Reshaping a nanobody against a TerB family protein

The surface covered by this nanobody was a patch of helices and adjoining loops on a TerB family tellurite resistance protein from Micromonosporaceae, possibly one domain of a larger chain. All structures were computed, and every outcome came from a model's rating of the predicted interface, with nothing measured.

Target sequence: MIAYIRTMVKGEHAENDRIEARLDDQGWEGFGTLLGAVFYFAVNRRFPDGASPDEVIRFVSEMRRMTTGGPETDATSAEKLIMAALDPSIDTDIDPHVAGRVQGLTILHTLGADTVSDEELDALLTEAAALASRI

Starting nanobody: QVQLVESGGGSVQAGGSLRLSCAASGYTGSILAMAWFRQAPGKGDERVAVINIYNGRTNYADSVKGRFTISQDNAKNTVYLQMNSLKPEDTALYYCASFNLSEDPFFDTNWGQGTQVTVSS

Backbone model:
């Protein structure tokens, strides 16, 4: 499952499709937890000092414009989820399918297109996997 | 599950100080943040202070900013709330929460039982 996220972020589409087909066959158990962990660390890396609501609104607007699938993603849901990653005490009531799409889009936007070194990406994914395995 | 146990509540004169503690036990490895909430008589719940476990970043309610400080121990299993310059309006049941990564896209919340703080004139 880490390899699915890594190949998505790196733009390795053929390998990503192969891994997706394997997960469709074997099942996706635990992927939502891993995706949530990667999302948490990606957002907190991007905003190490936190963010105001206005900063989050601008970030979501840019993400939705610049990322494939972004325009179809609900902006309010994305704003809430990002604010909750920065402050997990914020209550969210968001459809899990929408939440998963927002998380994937945000991971791609913040970690994709060589915005981070391979070493930074692998360290983040390792920490996220460790967090997810504690559940 | 996470179990949260608060301590340090009590009665104090206005202008005084108290320090609350919240000890977490159980499945603490998935905790992303811990927080203090309070419920005053006739009021809804107020989030007082939050600490992000992994980076130490804090957030405060405007009503307590500059007077209250949330902190954590080195093991990150215990959080504290240092309350200075206490006012009668700070009188409330103070309770701890933990926000854990879950299998759902939402965080799981765990609540403590609370500790009473009473500030008299």
């Amino acid at each position: 499952m880490i390899a699915y996220i890594r190949t998505m972020v790196k733009g390795e589409h053929a390998e990503n499709d192969r891994i997706e087909a394997r997960l469709d066959d074997q099942g996706w158990e635990g992927f939502g937890t891993l995706l949530g962990a990667v999302f948490y660390f990606a957002v907190n890396r991007r905003f190490p000092d936190g963010a105001s609501p206005d900063e989050v609104i601008r970030f979501v607007s840019e993400m939705r414009r610049m990322t494939t699938g972004g325009p179809e993603t609900d902006a309010t849901s994305a704003e809430k989820l990002i604010m909750a990653a920065l402050d997990p005490s914020i209550d969210t009531d968001i459809d899990p399918h929408v939440a998963g799409r927002v998380q994937g889009l945000t991971i791609l936007h913040t970690l994709g297109a060589d915005t981070v070194s391979d070493e930074e990406l692998d360290a983040l994914l390792t920490e996220a996997a460790a967090l997810a395995s504690r559940i | 599950q996470v179990q949260l146990v608060e301590s340090g509540g009590g009665s104090v004169q206005a202008g005084g100080s108290l320090r609350l503690s919240c000890a977490a036990s159980g499945y603490t490895g998935s905790i992303l943040a811990m927080a203090w909430f309070r419920q005053a008589p006739g009021k809804g719940d107020e989030r007082v202070a939050v600490i992000n476990i992994y980076n130490g970043r804090t957030n405060y309610a405007d009503s307590v900013k500059g007077r209250f400080t949330i902190s954590q121990d080195n093991a990150k299993n215990t959080v504290y709330l240092q309350m200075n310059s206490l006012k009668p309006e700070d009188t409330a049941l103070y309770y701890c929460a933990s926000f854990n990564l879950s299998e759902d896209p939402f965080f799981d919340t765990n609540w403590g039982q609370g500790t009473q703080v009473t500030v008299s004139s």

Residues are numbered sequentially along each chain, without an antibody numbering scheme. At the start, the binder's Leu32 and Phe99 rested on target Pro88, while its Leu101 lay against target Gly36, Ala37 and Leu131. Binder Arg47 formed a salt bridge with target Asp87, and binder Asn55 and Arg57 hydrogen-bonded to target Asn44. Each round made substitutions in the parent, the best design so far, and was compared with it.

The first round put aspartate in place of Phe99 and arginine in place of Leu101, both in the binder's CDR3. This was predicted to weaken binding greatly, and no reliable pose emerged. The old side chains had covered target Pro88, Ser89 and the largely nonpolar patch around Ala37. Burying charges there probably cost too much, though the two effects could not be separated.

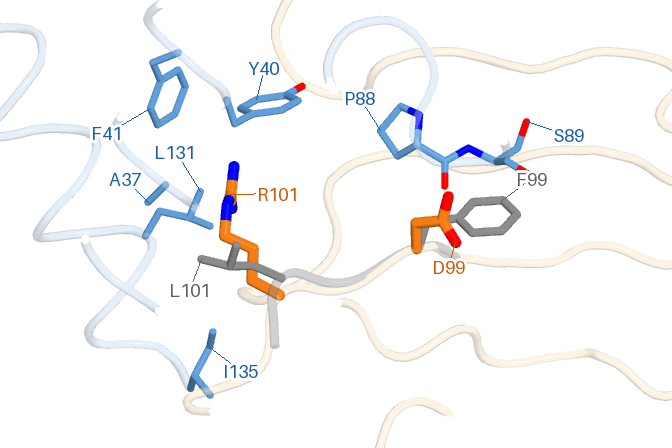
Arg101 and Asp99 overlaid on the parent's pose near target Ala37, Pro88 and Leu131, with old side chains gray, new ones orange and target residues blue. In every panel, a dashed line is a polar contact in that particular model; only those that persist from model to model count as bonds in the text.

With aspartate in place of Asn55 in CDR2 and tryptophan in place of Phe99, the modelled interface deteriorated sharply, leaving the nanobody's position uncertain. Aspartate lacks the amide donor that Asn55 may have offered target Asn44, and tryptophan may have been too bulky beside target Pro88.

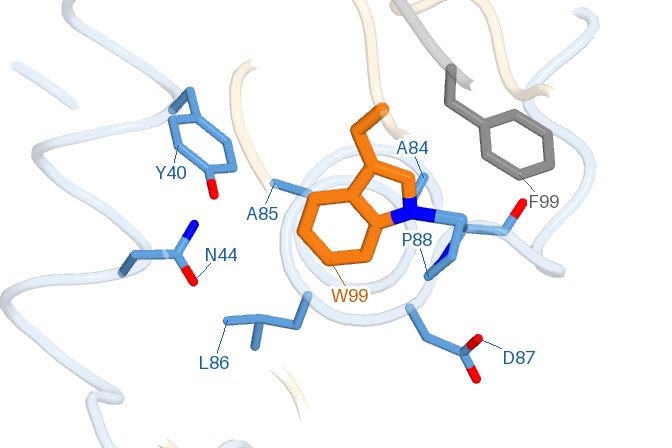
Tryptophan in place of Phe99, with target Tyr40, Asp87 and Pro88.

Aspartate in place of Gly29 in CDR1, together with asparagine in place of Phe107 in CDR3, was predicted to be harmless but no better. Asp29 leaned on target Arg134, where glycine had made a backbone hydrogen bond. Asn107 traded packing on target Ala84 and Pro88 for a hydrogen bond to the Pro88 backbone, suggesting that this ring was dispensable. The parent was kept.

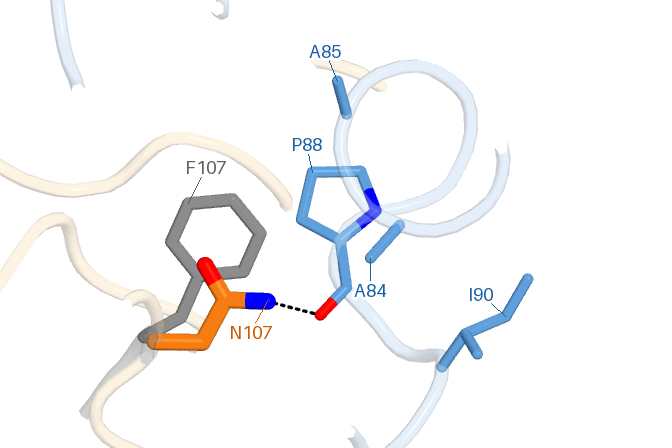
Asparagine in place of Phe107, with target Ala84 and Pro88.

Next came tyrosine in place of Phe99 and phenylalanine in place of Leu101, which left expected affinity about the same. Both kept their predecessors' target partners, while neighbouring contacts shifted: binder Phe107 reached target Tyr40, for example, and binder Leu32 left target Pro88. Similar, largely nonpolar side chains apparently fitted both sites without adding anything.

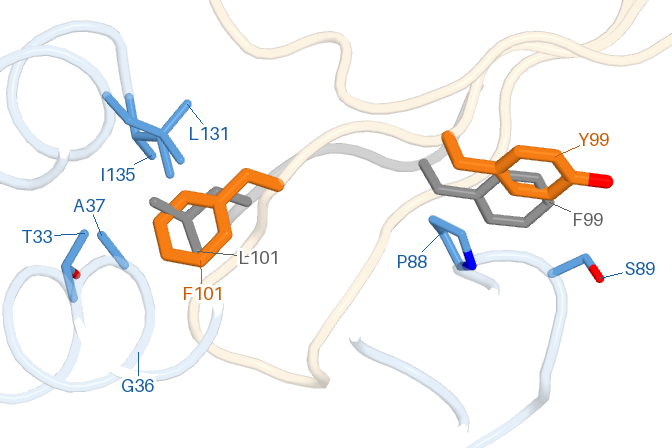
Phe101 and Tyr99, with target Ala37, Pro88, Ser89 and Leu131.

Phenylalanine in place of Tyr54 in CDR2 and leucine in place of Phe99 were expected to reduce affinity severely. No dependable pose was found. Tyr54 had lain against target Tyr40, Phe41 and Leu131 and hydrogen-bonded to Arg134, which phenylalanine's side chain cannot do. Leucine, meanwhile, removed the flat ring over target Pro88. The pairing left the cause unresolved.

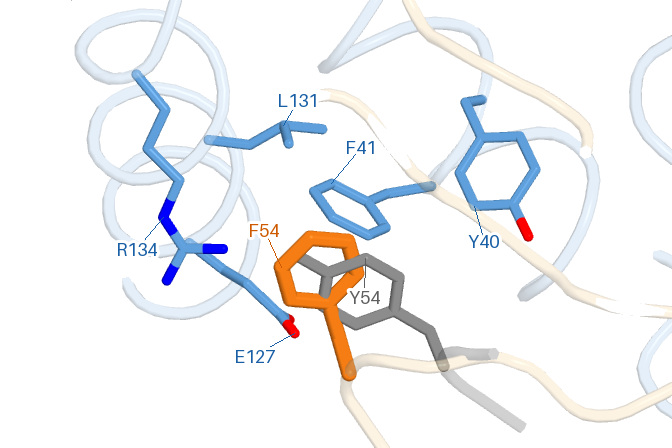
Phenylalanine in place of Tyr54, with target Tyr40, Phe41, Leu131 and Arg134.

Histidine in place of Asn59 in CDR2 and glutamine in place of Glu103 in CDR3 made no clear difference to predicted binding. His59 settled against target Asp87, which asparagine had only grazed, and Gln103 met target Ile135 where glutamate had brushed Gly32 and Thr33. These added contacts seemed too peripheral to matter.

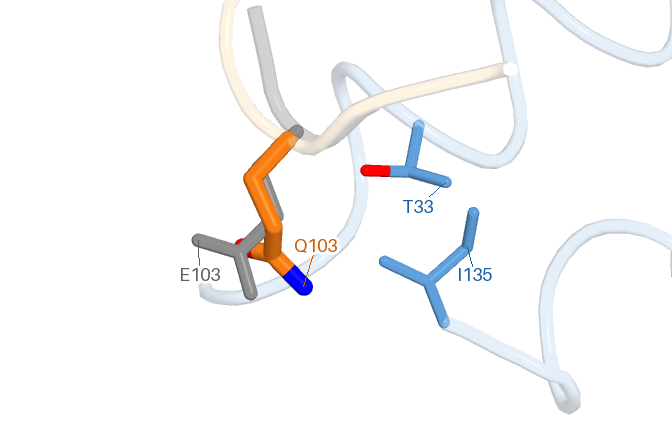
Glutamine in place of Glu103, with target Thr33 and Ile135.

The modelled interface also held steady with proline in place of Ser30 in CDR1 and aspartate in place of Ser102 in CDR3. Pro30 kept serine's contact with target Ile135 and added Leu131, while Asp102 remained at the fringe near target Thr33. Binder Gly29 lost its hydrogen bond to target Arg134, so gains and losses may have cancelled.

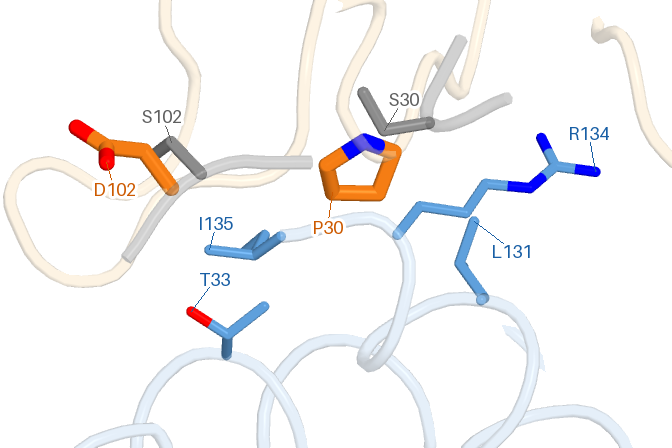
Pro30 and Asp102, with target Thr33, Leu131, Arg134 and Ile135.

One round combined phenylalanine in place of Leu32, histidine in place of Tyr54, glutamine in place of Phe99 and leucine in place of Phe106. The set was predicted to be very harmful and gave no trustworthy pose. Phe106 had lacked a stable contact, but the others had all helped cover target Tyr40 or Pro88. Changing size and polarity across that area plausibly spoiled the fit.

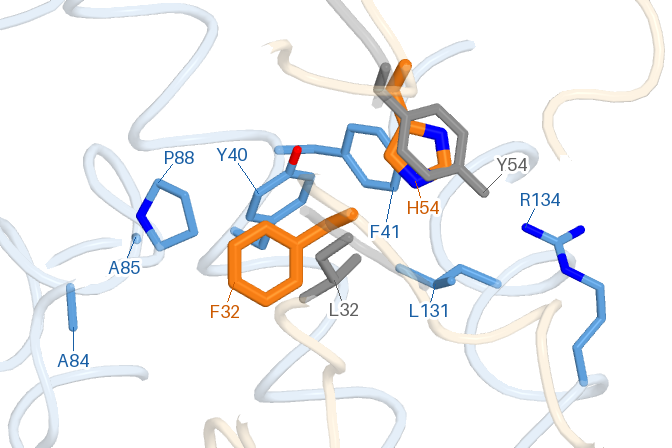
His54 and Phe32, with target Tyr40, Phe41, Pro88 and Leu131.

Histidine in place of Leu32 in CDR1 and valine in place of Phe107 were predicted to weaken binding drastically, with no convincing pose. Leu32 had sat among target Tyr40, Pro88 and Leu131, an awkward setting for a polar ring. Since position 107 had already tolerated asparagine, histidine was the likelier culprit, although it was never tested alone.

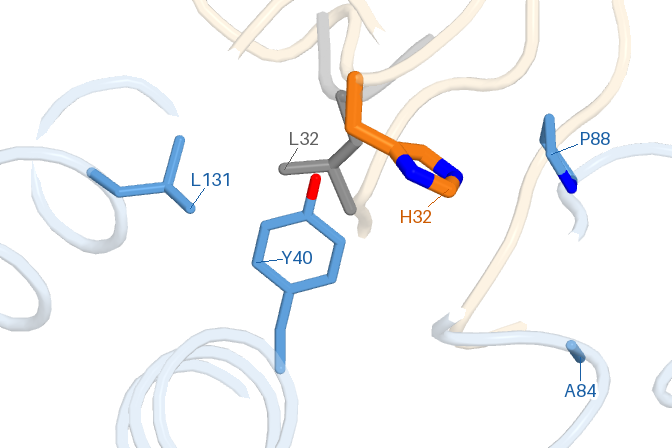
Histidine in place of Leu32, with target Tyr40, Pro88 and Leu131.

Leucine in place of Glu103 and tyrosine in place of Phe106, both in CDR3, were predicted to be neutral. Leu103 rested on target Gly32, which glutamate had only skimmed. Unlike the unengaged phenylalanine, Tyr106 touched target Gly36, Phe39 and Leu81 and hydrogen-bonded to the Gly36 backbone. The contacts did not explain the lack of benefit, and the parent stayed.

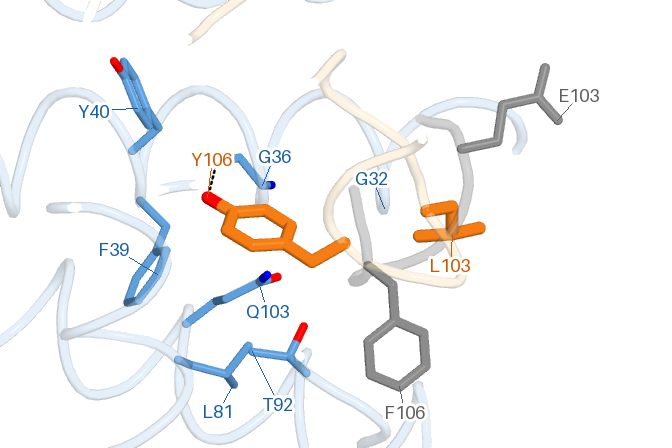
Tyr106 and Leu103, with target Gly32, Gly36, Phe39 and Leu81.

When CDR2 received histidine in place of Val50 and tyrosine in place of Asn52, the modelled interface deteriorated greatly and the pose became unreliable. Val50 had sat against target Ser89, and Asn52 had lightly touched target Tyr40, Asn44, Leu86 and Pro88. Light contact need not mean spare room, and the larger rings may have crowded this space.

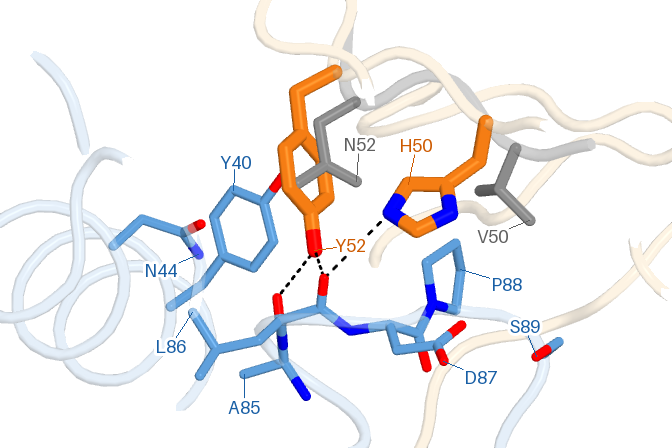
Tyr52 and His50, with target Tyr40, Asn44, Pro88 and Ser89.

Valine in place of Leu32, phenylalanine in place of Asn52, lysine in place of Arg57 and methionine in place of Glu103 were together expected to reduce affinity heavily. The model could not place this variant with confidence. Arg57 had hydrogen-bonded to target Asn44 and the backbone of Pro48 and Leu86, a network that lysine's single amino group would struggle to reproduce. Another ring at 52, or shorter reach at 32, could also have contributed.

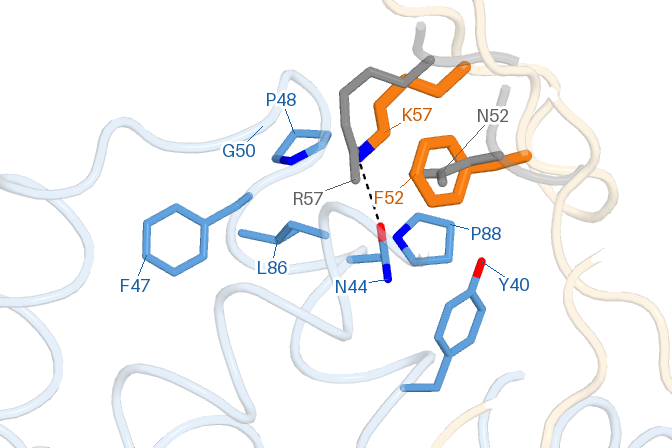
Lys57 and Phe52, with target Tyr40, Asn44, Pro48 and Leu86.

Threonines in place of Arg57 and Phe99, asparagine in place of Leu101 and serine in place of Glu103 were predicted to be highly harmful. Again there was no credible pose. Small polar side chains probably could neither reach the target backbone as Arg57 had nor replace the nonpolar cover over target Pro88 and Ala37.

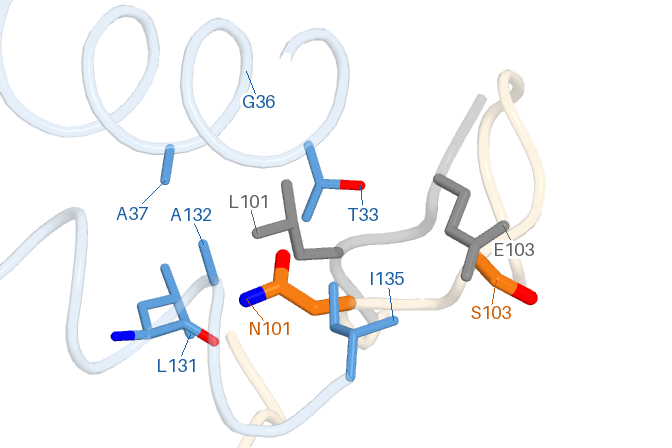
Asn101 and Ser103 overlaid on the parent's pose, with target Thr33, Ala37, Leu131 and Ile135.

Glutamate in place of Ser30, methionine in place of Glu103, histidine in place of Pro105 and arginine in place of Phe106 were predicted to weaken binding, though less severely. The pose was still uncertain. Ser30 had touched target Ile135, and Pro105 had skimmed target Leu81, Pro96 and Ala99. New charges near nonpolar surface may have been unwelcome, but the sparse original contacts explained little.

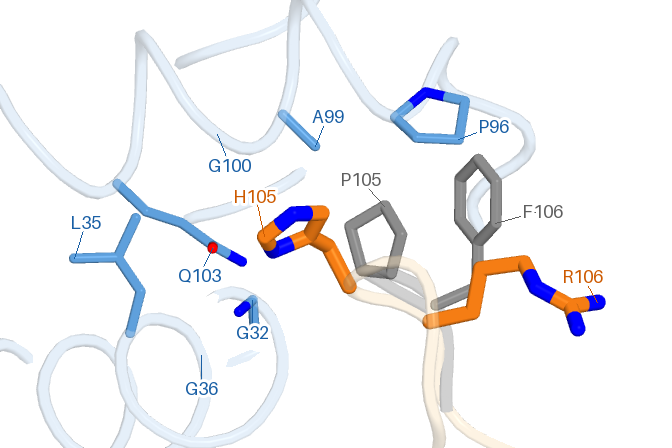
His105 and Arg106, with target Gly36, Pro96, Ala99 and Gln103.

With aspartate in place of Asn52, glycine in place of Ser102, glutamate in place of Asp104 and threonine in place of Phe107, the modelled interface improved greatly. Asp52 hydrogen-bonded to target Tyr40, which asparagine had only brushed. Gly102 stayed marginal, position 104 still had no steady partner, and Thr107 gave up most of the old ring's packing. Elsewhere, binder Arg57 gained a hydrogen bond to the backbone of target Phe47, and binder Phe106 met target Tyr40. A compact acceptor at 52 was an attractive explanation, but no variant isolated it. All four substitutions passed into the new parent.

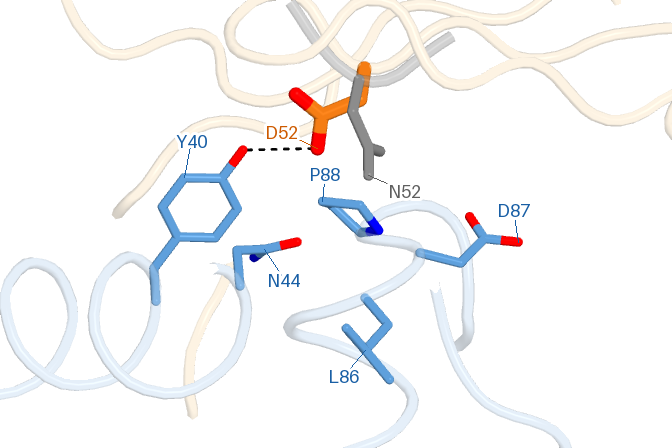
Aspartate in place of Asn52, with target Tyr40, Asn44 and Pro88.

On that parent, threonine in place of Ser30 and arginine in place of Tyr54 were expected to enhance affinity, and both were carried forward. Thr30 kept the contact with target Ile135. Arg54 stayed against target Tyr40 but gave up tyrosine's other contacts, including the hydrogen bond to Arg134, which thus appeared nonessential. Binder Pro105 gained target Thr92, while Gly29 lost its bond to target Arg134 and Leu101 left target Ile135. Arginine can stack favorably on aromatic rings, but the contacts did not clearly account for the gain.

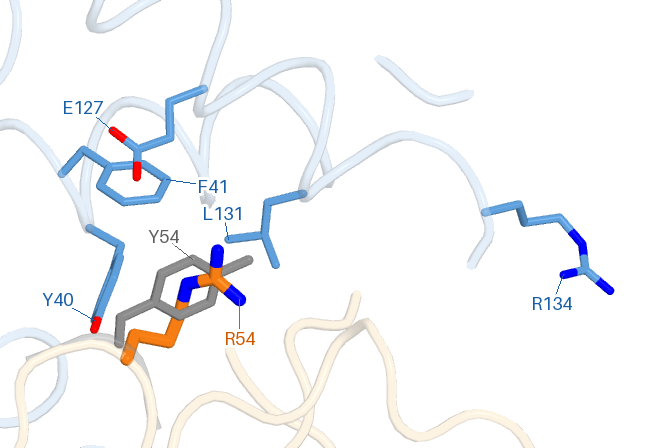
Arginine in place of Tyr54, with target Tyr40, Glu127 and Arg134.

Serine in place of Tyr27 in CDR1 and aspartate in place of Pro105 in CDR3 were predicted to strengthen binding further, and both were retained. Each lost contact locally: Ser27 abandoned tyrosine's packing and hydrogen bond with target Arg134, and Asp105 only grazed target Ile94 where proline had lain on Thr92 and Ile94. However, binder Gly102 and Glu103 gained hydrogen bonds to target Thr33 and the Gly32 backbone, respectively. Removing proline's constraint may have let CDR3 settle closer to that helix.

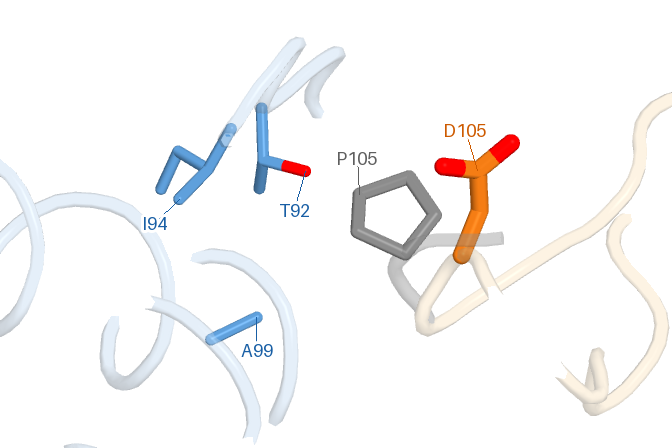
Aspartate in place of Pro105, with target Thr92, Ile94 and Ala99.

This design was the best overall, with a confidently modelled interface and much stronger predicted binding than the start. It carried the substitutions Ser27, Thr30, Asp52, Arg54, Gly102, Glu104, Asp105 and Thr107.

Final nanobody: QVQLVESGGGSVQAGGSLRLSCAASGSTGTILAMAWFRQAPGKGDERVAVIDIRNGRTNYADSVKGRFTISQDNAKNTVYLQMNSLKPEDTALYYCASFNLGEEDFTDTNWGQGTQVTVSS

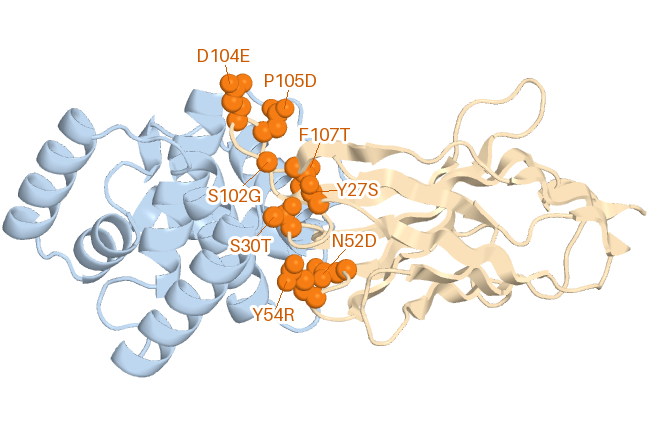
The whole final complex, with the target pale blue, the binder pale orange and side chains that differ from the start as orange spheres.

For this target, the predictions favored a nonpolar core: leucine at binder position 32 against target Tyr40 and Pro88, phenylalanine or tyrosine at 99 over Pro88 and Ser89, and leucine or phenylalanine at 101 against Gly36, Ala37 and Leu131. In the final model, binder Phe106 extended this cover across target Phe39, Tyr40 and Leu81. Around the core, the predictions favored keeping binder Arg47 paired with target Asp87, Asn55 and Arg57 bonded to target Asn44, and Arg57 anchored to nearby backbone. The best design also offered target Tyr40 a small acceptor at 52 and an arginine at 54, and bound the target's Gly32 and Thr33 through binder Gly102 and Glu103.

The predictions argued against polar or charged residues at binder positions 32, 99 and 101, other changes of shape at 99, rings at 50 and 52, and replacing Arg57, although each warning came from combined substitutions. They did not require aromatic residues at 27, 54 or 107, or hydrogen bonds to target Arg134, and extra contacts at the rim did not reliably improve predicted binding.